The target is the IrrE N-terminal-like domain-containing protein from Corynebacterium.

Target sequence: MITMLDLEQLAEEMGVMIVTHTGGKKGGWNPATRTVSLREGMHEVQTLCTLAYELGHAHYRHQLGATGLAREQQEREANEWAAILLIDENDYMAAEINCDSISSIAHELGVTILMVRIWRQLYAKGKIPQYCIQD

Starting nanobody, numbered sequentially along the chain: QVQLQESGGGLVQPGGSLRLSCAASGLISSLSTMSWYRQAPGKERELVATTGSSSDSTQYADSVKGRFTISRDNAKNTVSLQMNSLKPEDTAVYYCNLELTVGRRKINYWGQGTQVTVSS

Predicted complex (target, then binder):
Amino acid sequence: MITMLDLEQLAEEMGVMIVTHTGGKKGGWNPATRTVSLREGMHEVQTLCTLAYELGHAHYRHQLGATGLAREQQEREANEWAAILLIDENDYMAAEINCDSISSIAHELGVTILMVRIWRQLYAKGKIPQYCIQD
Amino acid sequence: QVQLQESGGGLVQPGGSLRLSCAASGLISSLSTMSWYRQAPGKERELVATTGSSSDSTQYADSVKGRFTISRDNAKNTVSLQMNSLKPEDTAVYYCNLELTVGRRKINYWGQGTQVTVSS
């Protein structure tokens, strides 16, 4: 499973600074400073998924000010990137065998229900990259 | 999702040269491994060249050593393969691969491929 430490190391590799804020939205991406901001006080799972999502904006170099369809595409790209990053296909299949609800699968995988739903949509469309889990 | 787009393939005579290029749709991590693979008709896909962020991670298949050179430009999100002294045996579809490592996971992204044909 992907940890906060794993994502913090990835952020460093991507030249992304991580800071925190109070209130408002769960997270924010500032492309000018390449900074992700995370809302304080979130549950560990929500913090993990929010960071992965904001790193998706960093990966694609999404700019501010997009509206309409362009904004929807940015949101989709960031969410799909996060789901692929956080959810391993083998771990998902094992969780599906042992769990009989989307909520229990999300709990087993240590991610939000939203991430599981996005991952399932990608899988149905044949868009999950092939993974090899190493030792 | 990361997308890879190869270019630079084509028809060339034996002894000729081609330069393949691969552009990634997003930022390439300095710890990513980028590779070129090829697949000739009726054969399995084989590794041609690979390079990581460090120069000692660069490796070539024996059949292309001294003739092919892999290079990467992280600022431009590209990897290239300079192919010199081409032979009919180099005829194949060439695929770009990006391997992203996060923690203990490895995620592999593949391009659509570009055809290289070496024929007189």
């Amino acid at each position: 499973m992907i940890t906060m430490l794993d994502l913090e190391q990835l952020a460093e590799e991507m030249g992304v600074m991580i800071v925190t804020h109070t209130g408002g939205k769960k997270g924010g991406w500032n492309p000018a400073t390449r900074t992700v901001s995370l809302r304080e006080g979130m549950h560990e799972v929500q913090t993990l998924c929010t960071l992965a999502y904001e790193l998706g904006h960093a990966h694609y170099r999404h700019q501010l000010g997009a509206t309409g369809l362009a904004r929807e595409q940015q949101e989709r790209e960031a969410n799909e990137w996060a789901a692929i990053l956080l959810i391993d296909e083998n771990d998902y299949m094992a969780a599906e065998i042992n769990c009989d609800s989307i909520s229990s699968i999300a709990h087993e995988l240590g991610v939000t229900i939203l991430m599981v739903r996005i991952w399932r949509q990608l899988y149905a469309k044949g868009k999950i990259p092939q993974y090899c889990i190493q030792d | 999702q990361v997308q890879l787009q190869e270019s630079g393939g084509g028809l060339v005579q034996p002894g000729g040269s081609l330069r393949l290029s691969c552009a990634a749709s997003g930022l390439i991590s300095s710890l990513s491994t980028m590779s070129w693979y090829r697949q000739a008709p009726g054969k399995e896909r084989e590794l041609v060249a690979t390079t990581g962020s460090s120069s000692d991670s660069t490796q070539y298949a024996d059949s292309v050593k001294g003739r092919f050179t892999i290079s990467r430009d992280n600022a431009k999100n590209t990897v290239s393969l300079q192919m010199n002294s081409l032979k009919p045996e180099d005829t194949a579809v060439y695929y770009c691969n990006l391997e992203l490592t996060v923690g203990r996971r490895k995620i592999n992204y593949w391009g659509q491929g570009t055809q290289v044909t070496v024929s007189s």

All structures and effects on binding described here come from computation, not from measurement.

## Round 1: Leu27Ile

Leu27, in the binder's CDR1, lies against target Met14 and His59, and its backbone hydrogen bonds to His59. With isoleucine in its place, predicted affinity falls, and the starting design remains the parent.

The variant has no reliable pose from which to read contacts. Possibly isoleucine, just as large and nonpolar but differently shaped, fits less well beside those backbone bonds.

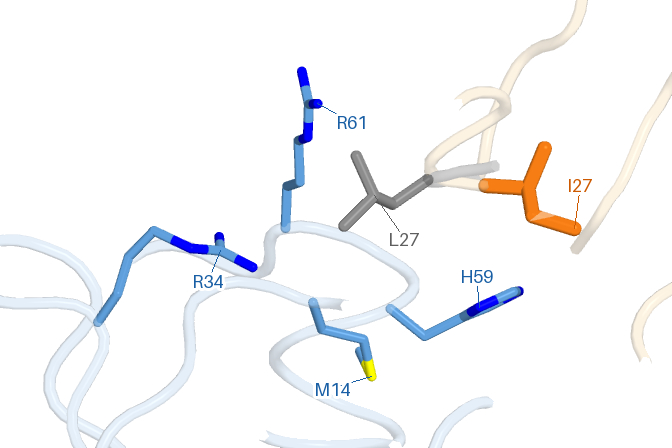
Leu27Ile near target Met14, Arg34, His59 and Arg61, with the old side chain in gray, the new one in orange and target residues in blue. Dashes in these pictures mark polar contacts in a single prediction; the text follows the consensus of the predictions, so the two can differ.

## Round 2: Gly103Ala

Gly103 sits in CDR3 and only grazes target Asp6. Adding a methyl group with Gly103Ala is predicted to be harmful, so the glycine stays.

The complex cannot be modelled with confidence. The loop may need a backbone conformation that favors glycine, or there may be no room for a side chain.

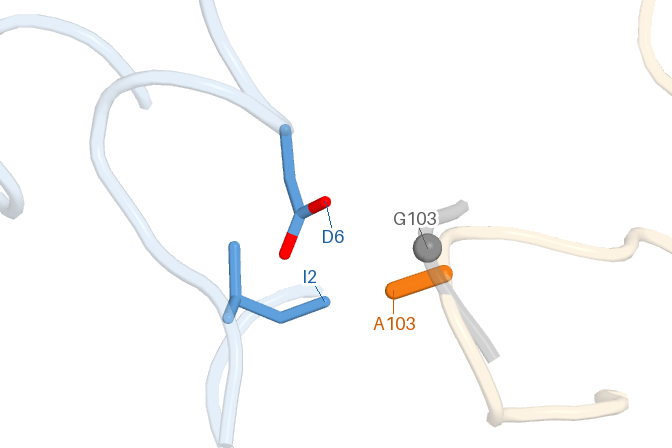
Gly103Ala beside target Ile2 and Asp6.

## Round 3: Leu27Thr

The leucine resting on target Met14 and His59 now becomes a smaller, polar threonine. Predicted affinity rises, and this variant becomes the parent.

Thr27 gives up the leucine's packing but keeps the backbone bonds to His59, and it adds hydrogen bonds to the His59 backbone and to target Arg61. Elsewhere, the backbone of binder Ser25 bonds to His59, and framework Trp110 meets target Cys132. Threonine and isoleucine both branch at the beta carbon, so branching alone cannot explain round 1. More likely, this site rewards a small side chain that can hydrogen bond.

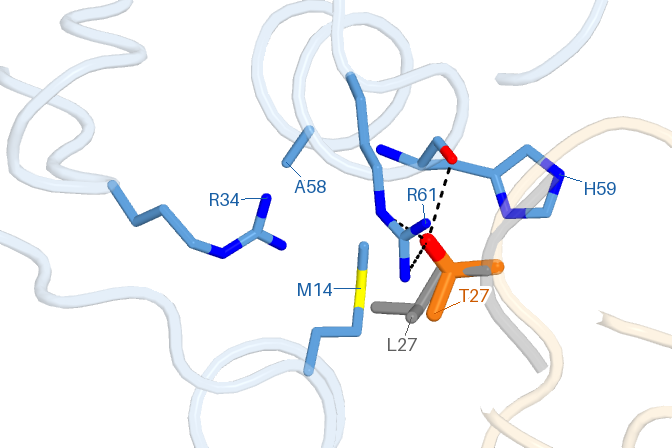
Leu27Thr with target Met14, Arg34, Ala58, His59 and Arg61.

## Round 4: Ser30Lys

Ser30 in CDR1 hydrogen bonds to Glu13, on a target helix. Mutating it to lysine makes predicted binding much weaker, and the parent is kept.

No trustworthy pose emerges. A positive charge near a glutamate looks attractive, but lysine is probably too long to replace a close hydrogen bond.

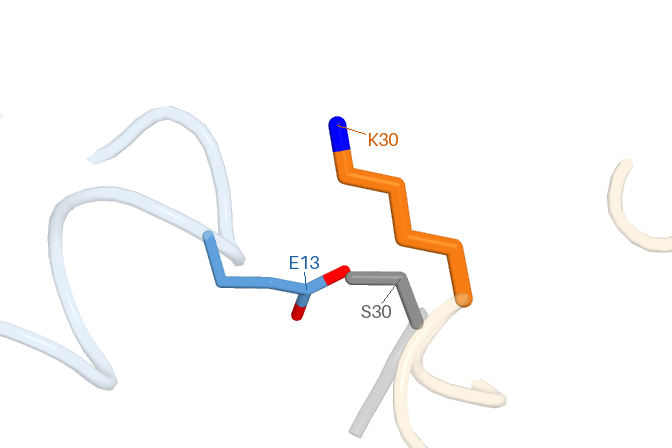
Ser30Lys laid onto the parent's pose, next to target Glu13.

## Round 5: Ile107Val

In CDR3, Ile107 makes nonpolar contact with target Leu85 and Pro129. Shortened to valine, it gives a far poorer predicted binder, which is set aside.

The variant's placement is uncertain. Valine has just one carbon fewer, which suggests that the contact depends on isoleucine's full reach.

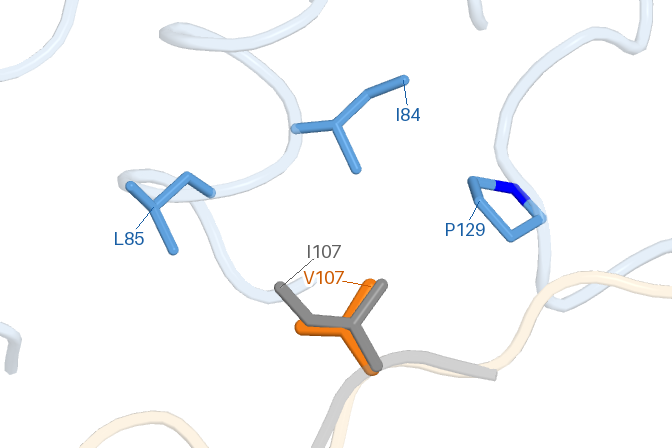
Ile107Val superimposed on the parent's pose, with target Ile84, Leu85 and Pro129.

## Round 6: Gly103Thr

The CDR3 glycine that brushes target Asp6 is replaced by threonine. Predicted affinity falls sharply, and the parent is unchanged.

As with alanine, no dependable complex is found. A hydroxyl could in principle bond to Asp6, but it apparently cannot offset the added bulk or lost flexibility.

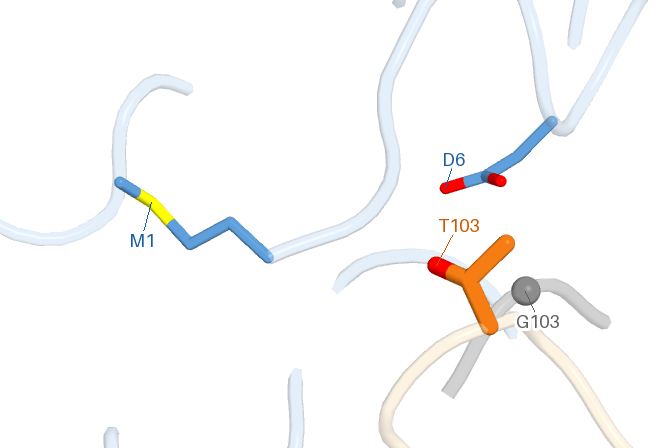
Gly103Thr overlaid on the parent's pose, near target Met1 and Asp6.

## Round 7: Ser30Asn

Asparagine takes the place of the CDR1 serine that bonds to target Glu13. The mutation is predicted to be harmless, but with no clear gain it is not carried forward.

Asn30 still hydrogen bonds to Glu13. Taken with the lysine result, this suggests that the position suits a short, neutral hydrogen-bond donor.

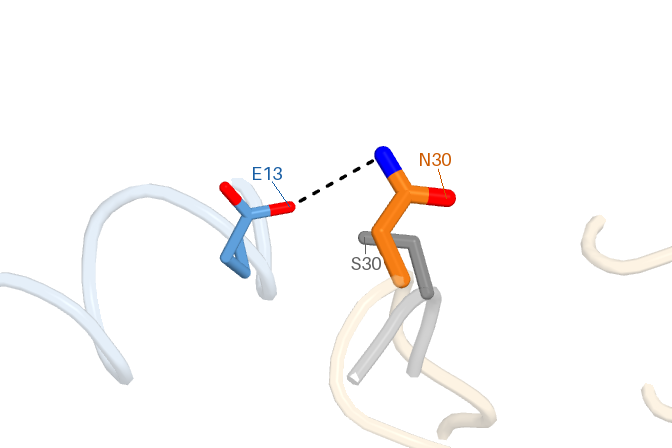
Ser30Asn facing target Glu13.

## Round 8: Ile28Trp

Ile28 in CDR1 has no consistent contact with the target. Swapping it for tryptophan is predicted to be helpful, and the variant takes over as parent.

Trp28 lies against target His59, while the backbone bond from binder Ser25 to that histidine disappears. The broad indole ring probably reaches a surface that isoleucine cannot, which would more than repay the lost bond.

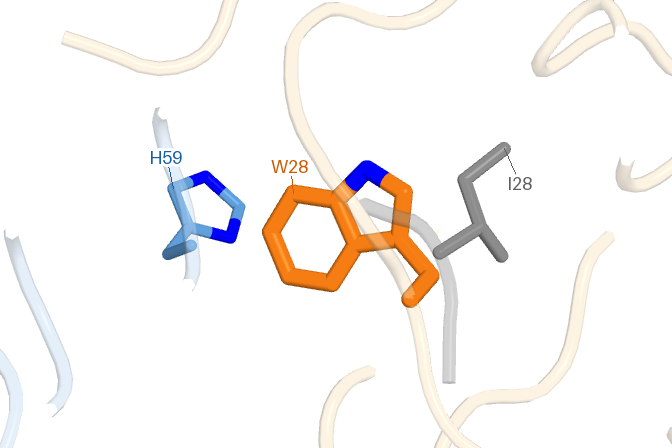
Ile28Trp alongside target His59.

## Round 9: Asn108Thr

Asn108, in CDR3, makes only glancing contact with target Pro129 and Gln130. With threonine here, predicted affinity is much lower, so the asparagine is retained.

Thr108 settles against target Cys132, and binder Gln1 loses a hydrogen bond to the backbone of target Lys127. These small changes do not readily explain so large a drop.

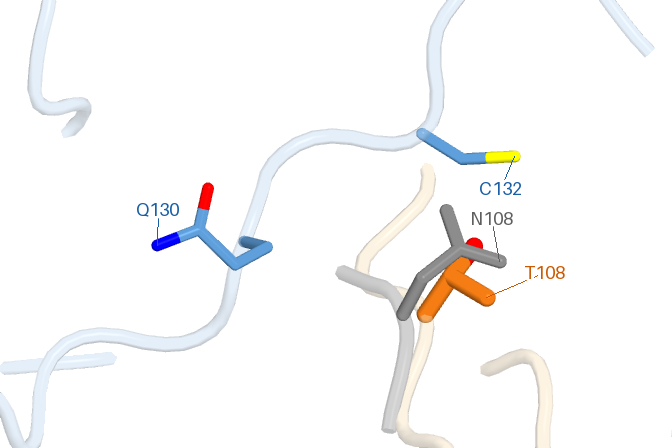
Asn108Thr with target Gln130 and Cys132.

## Round 10: Gly103Gln

Gly103, at the edge of target Asp6, is changed to the long, polar glutamine. The result is a much poorer predicted binder and is discarded.

Again the pose is unresolved. Alanine, threonine and glutamine differ in size and polarity, yet all lower predicted affinity, so the likely problem is having a side chain here at all. Binder Val102 and Arg105 both engage the target, and the glycine between them may let the loop present them together.

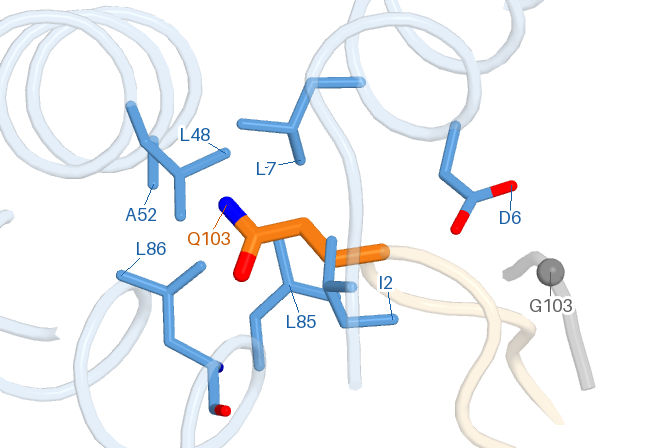
Gly103Gln placed on the parent's pose, among target Ile2, Asp6, Leu7, Leu48, Ala52, Leu85 and Leu86.

## Round 11: Leu31Lys

Leu31 in CDR1 leans on target Leu10 and Glu13. On its mutation to lysine, predicted binding becomes much stronger, and this design is the new parent.

Lys31 keeps the packing on Glu13 but not on Leu10. Binder Ser29 gains a hydrogen bond to Glu13, and framework Gln3 bonds to target His59 and Tyr60, while binder Gln1 loses its backbone bond to Tyr60. Lysine's positive charge plausibly suits the acidic glutamate, although no salt bridge is seen. Part of the gain may come from the rearranged hydrogen bonds. The same residue has the opposite predicted effect at position 30, so placement seems to matter as much as charge.

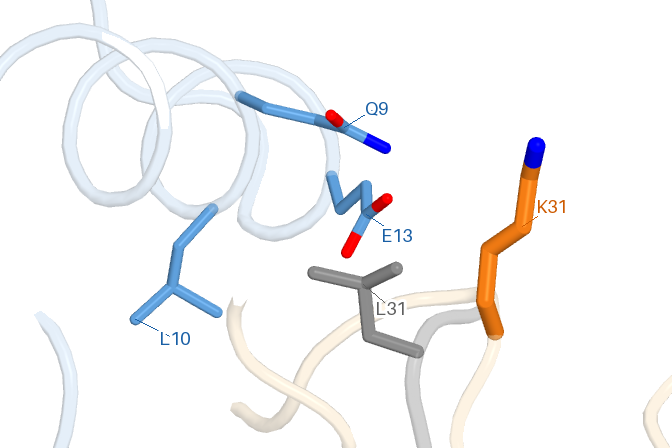
Leu31Lys near target Gln9, Leu10 and Glu13.

## Round 12: Gly26Gln

Gly26, early in CDR1, hydrogen bonds through its backbone to target Arg61. Gly26Gln is predicted to be very harmful and is not adopted.

Gln26 lies on target His59 and Tyr60, and the bond from this position to Arg61 is gone. Binder Thr27 picks up packing on target Met14 and a bond to the Ala58 backbone, and binder Ile107 regains contact with target Pro129. These additions do not rescue predicted affinity. Perhaps glycine permits a backbone geometry toward Arg61 that is worth more than the new contacts.

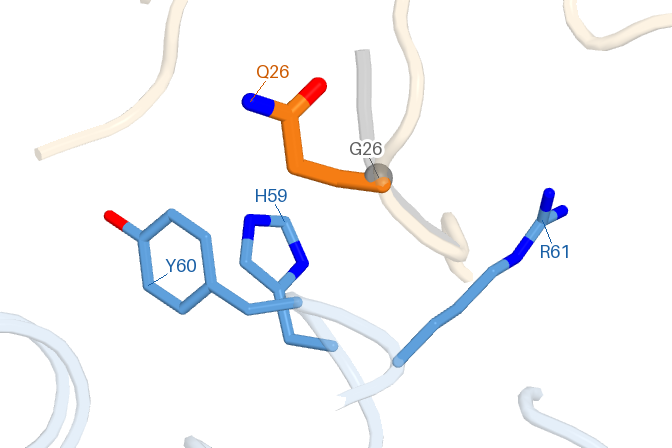
Gly26Gln with target His59, Tyr60 and Arg61.

## Round 13: Trp28Ile

In the current parent, Trp28 rests on both His59 and Trp81 of the target. When it reverts to isoleucine, predicted affinity falls steeply, so the tryptophan stays.

Ile28 again finds no lasting contact, and binder Gln3 loses its hydrogen bonds to His59 and Tyr60. This agrees with round 8 and suggests that the indole both supplies packing and helps hold the nearby framework against the target.

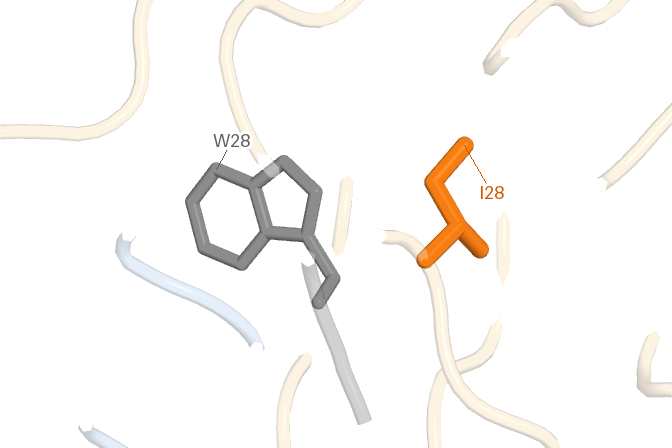
Trp28Ile, with the parent laid onto the variant's pose and no target residue close enough to be drawn.

## Round 14: Leu100Pro

Leu100 in CDR3 sits against target Trp81. Proline at this position leaves predicted binding far weaker, and the parent stands.

The model gives no convincing arrangement of the two chains. Proline has less reach, lacks a backbone NH and restricts the chain, so it could both remove the Trp81 contact and distort CDR3.

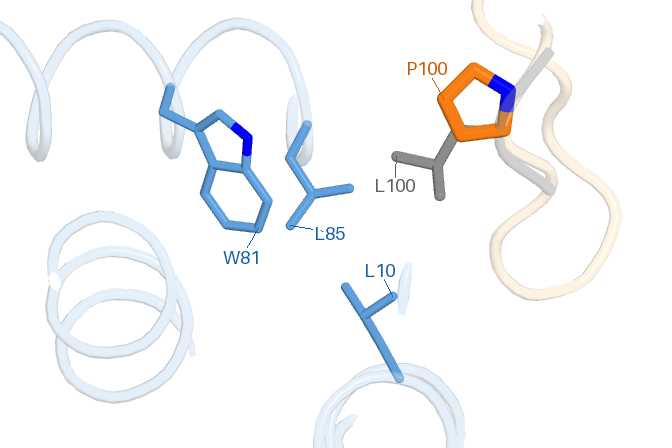
Leu100Pro near target Leu10, Trp81 and Leu85.

## Round 15: Tyr109Arg

Tyr109, at the end of CDR3, presses against target Pro129. With arginine substituted, predicted affinity is far lower, and the mutation is dropped.

The binding mode is uncertain here too. Aromatic rings pack well on proline, and a flexible, charged side chain is probably a poor replacement on this nonpolar surface.

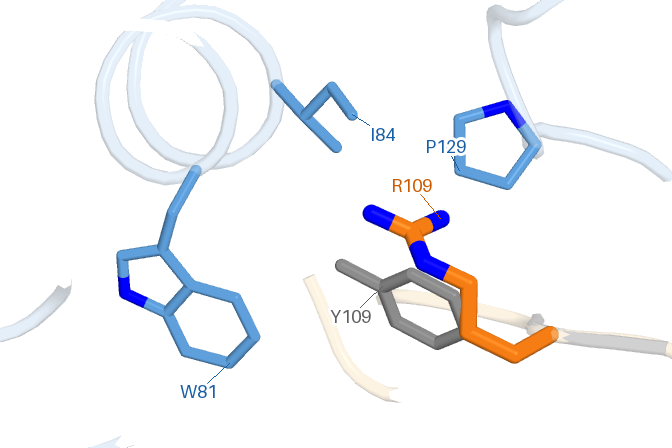
Tyr109Arg mapped onto the parent's pose, with target Trp81, Ile84 and Pro129.

## The final design and what the target favors

The best design is the parent from round 11, carrying Leu27Thr, Ile28Trp and Leu31Lys. It is a far better predicted binder than the start, and its interface is modelled with confidence.

Final sequence: QVQLQESGGGLVQPGGSLRLSCAASGTWSSKSTMSWYRQAPGKERELVATTGSSSDSTQYADSVKGRFTISRDNAKNTVSLQMNSLKPEDTAVYYCNLELTVGRRKINYWGQGTQVTVSS

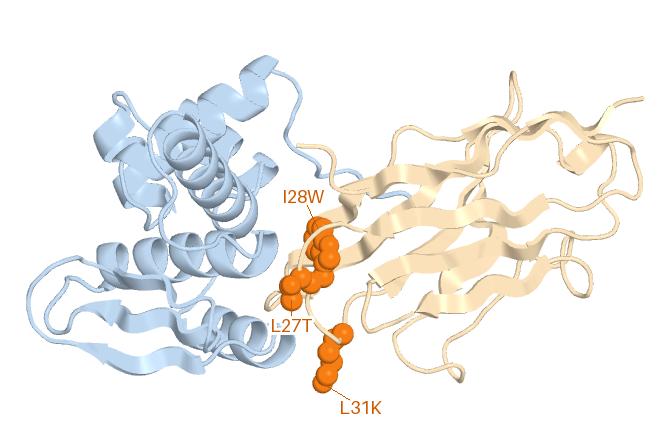
The final complex, with the target in pale blue, the binder in pale orange and the side chains that differ from the start as orange spheres.

The predictions favor a CDR1 that hydrogen bonds to target His59 and Arg61, using glycine at binder position 26 and a small, polar threonine at 27, with framework Gln3 bonding to His59 and Tyr60. Position 28 benefits from a large aromatic side chain covering target His59 and Trp81. Around target Glu13, they favor short, neutral polar residues, with serine at 29 and serine or asparagine at 30, and lysine at 31.

CDR3 supplies much of the nonpolar contact: binder Leu100 on target Trp81, Ile107 on Leu85 and Tyr109 on Pro129. Binder Val102 covers target Ile2, Asp6, Leu10 and Leu85, and framework Trp110 meets Ile133. Binder Arg105 forms a salt bridge with target Asp88 and bonds to the backbone of Ile84 and Leu85. These last three binder positions are never mutated, so their importance is inferred from the modelled structure alone.

In the binder, the predictions argue against any side chain at 103, glutamine at 26, isoleucine at 27 or 28, lysine at 30 and threonine at 108. They also disfavor disturbing the CDR3 packing with proline at 100, a shorter side chain at 107 or arginine at 109.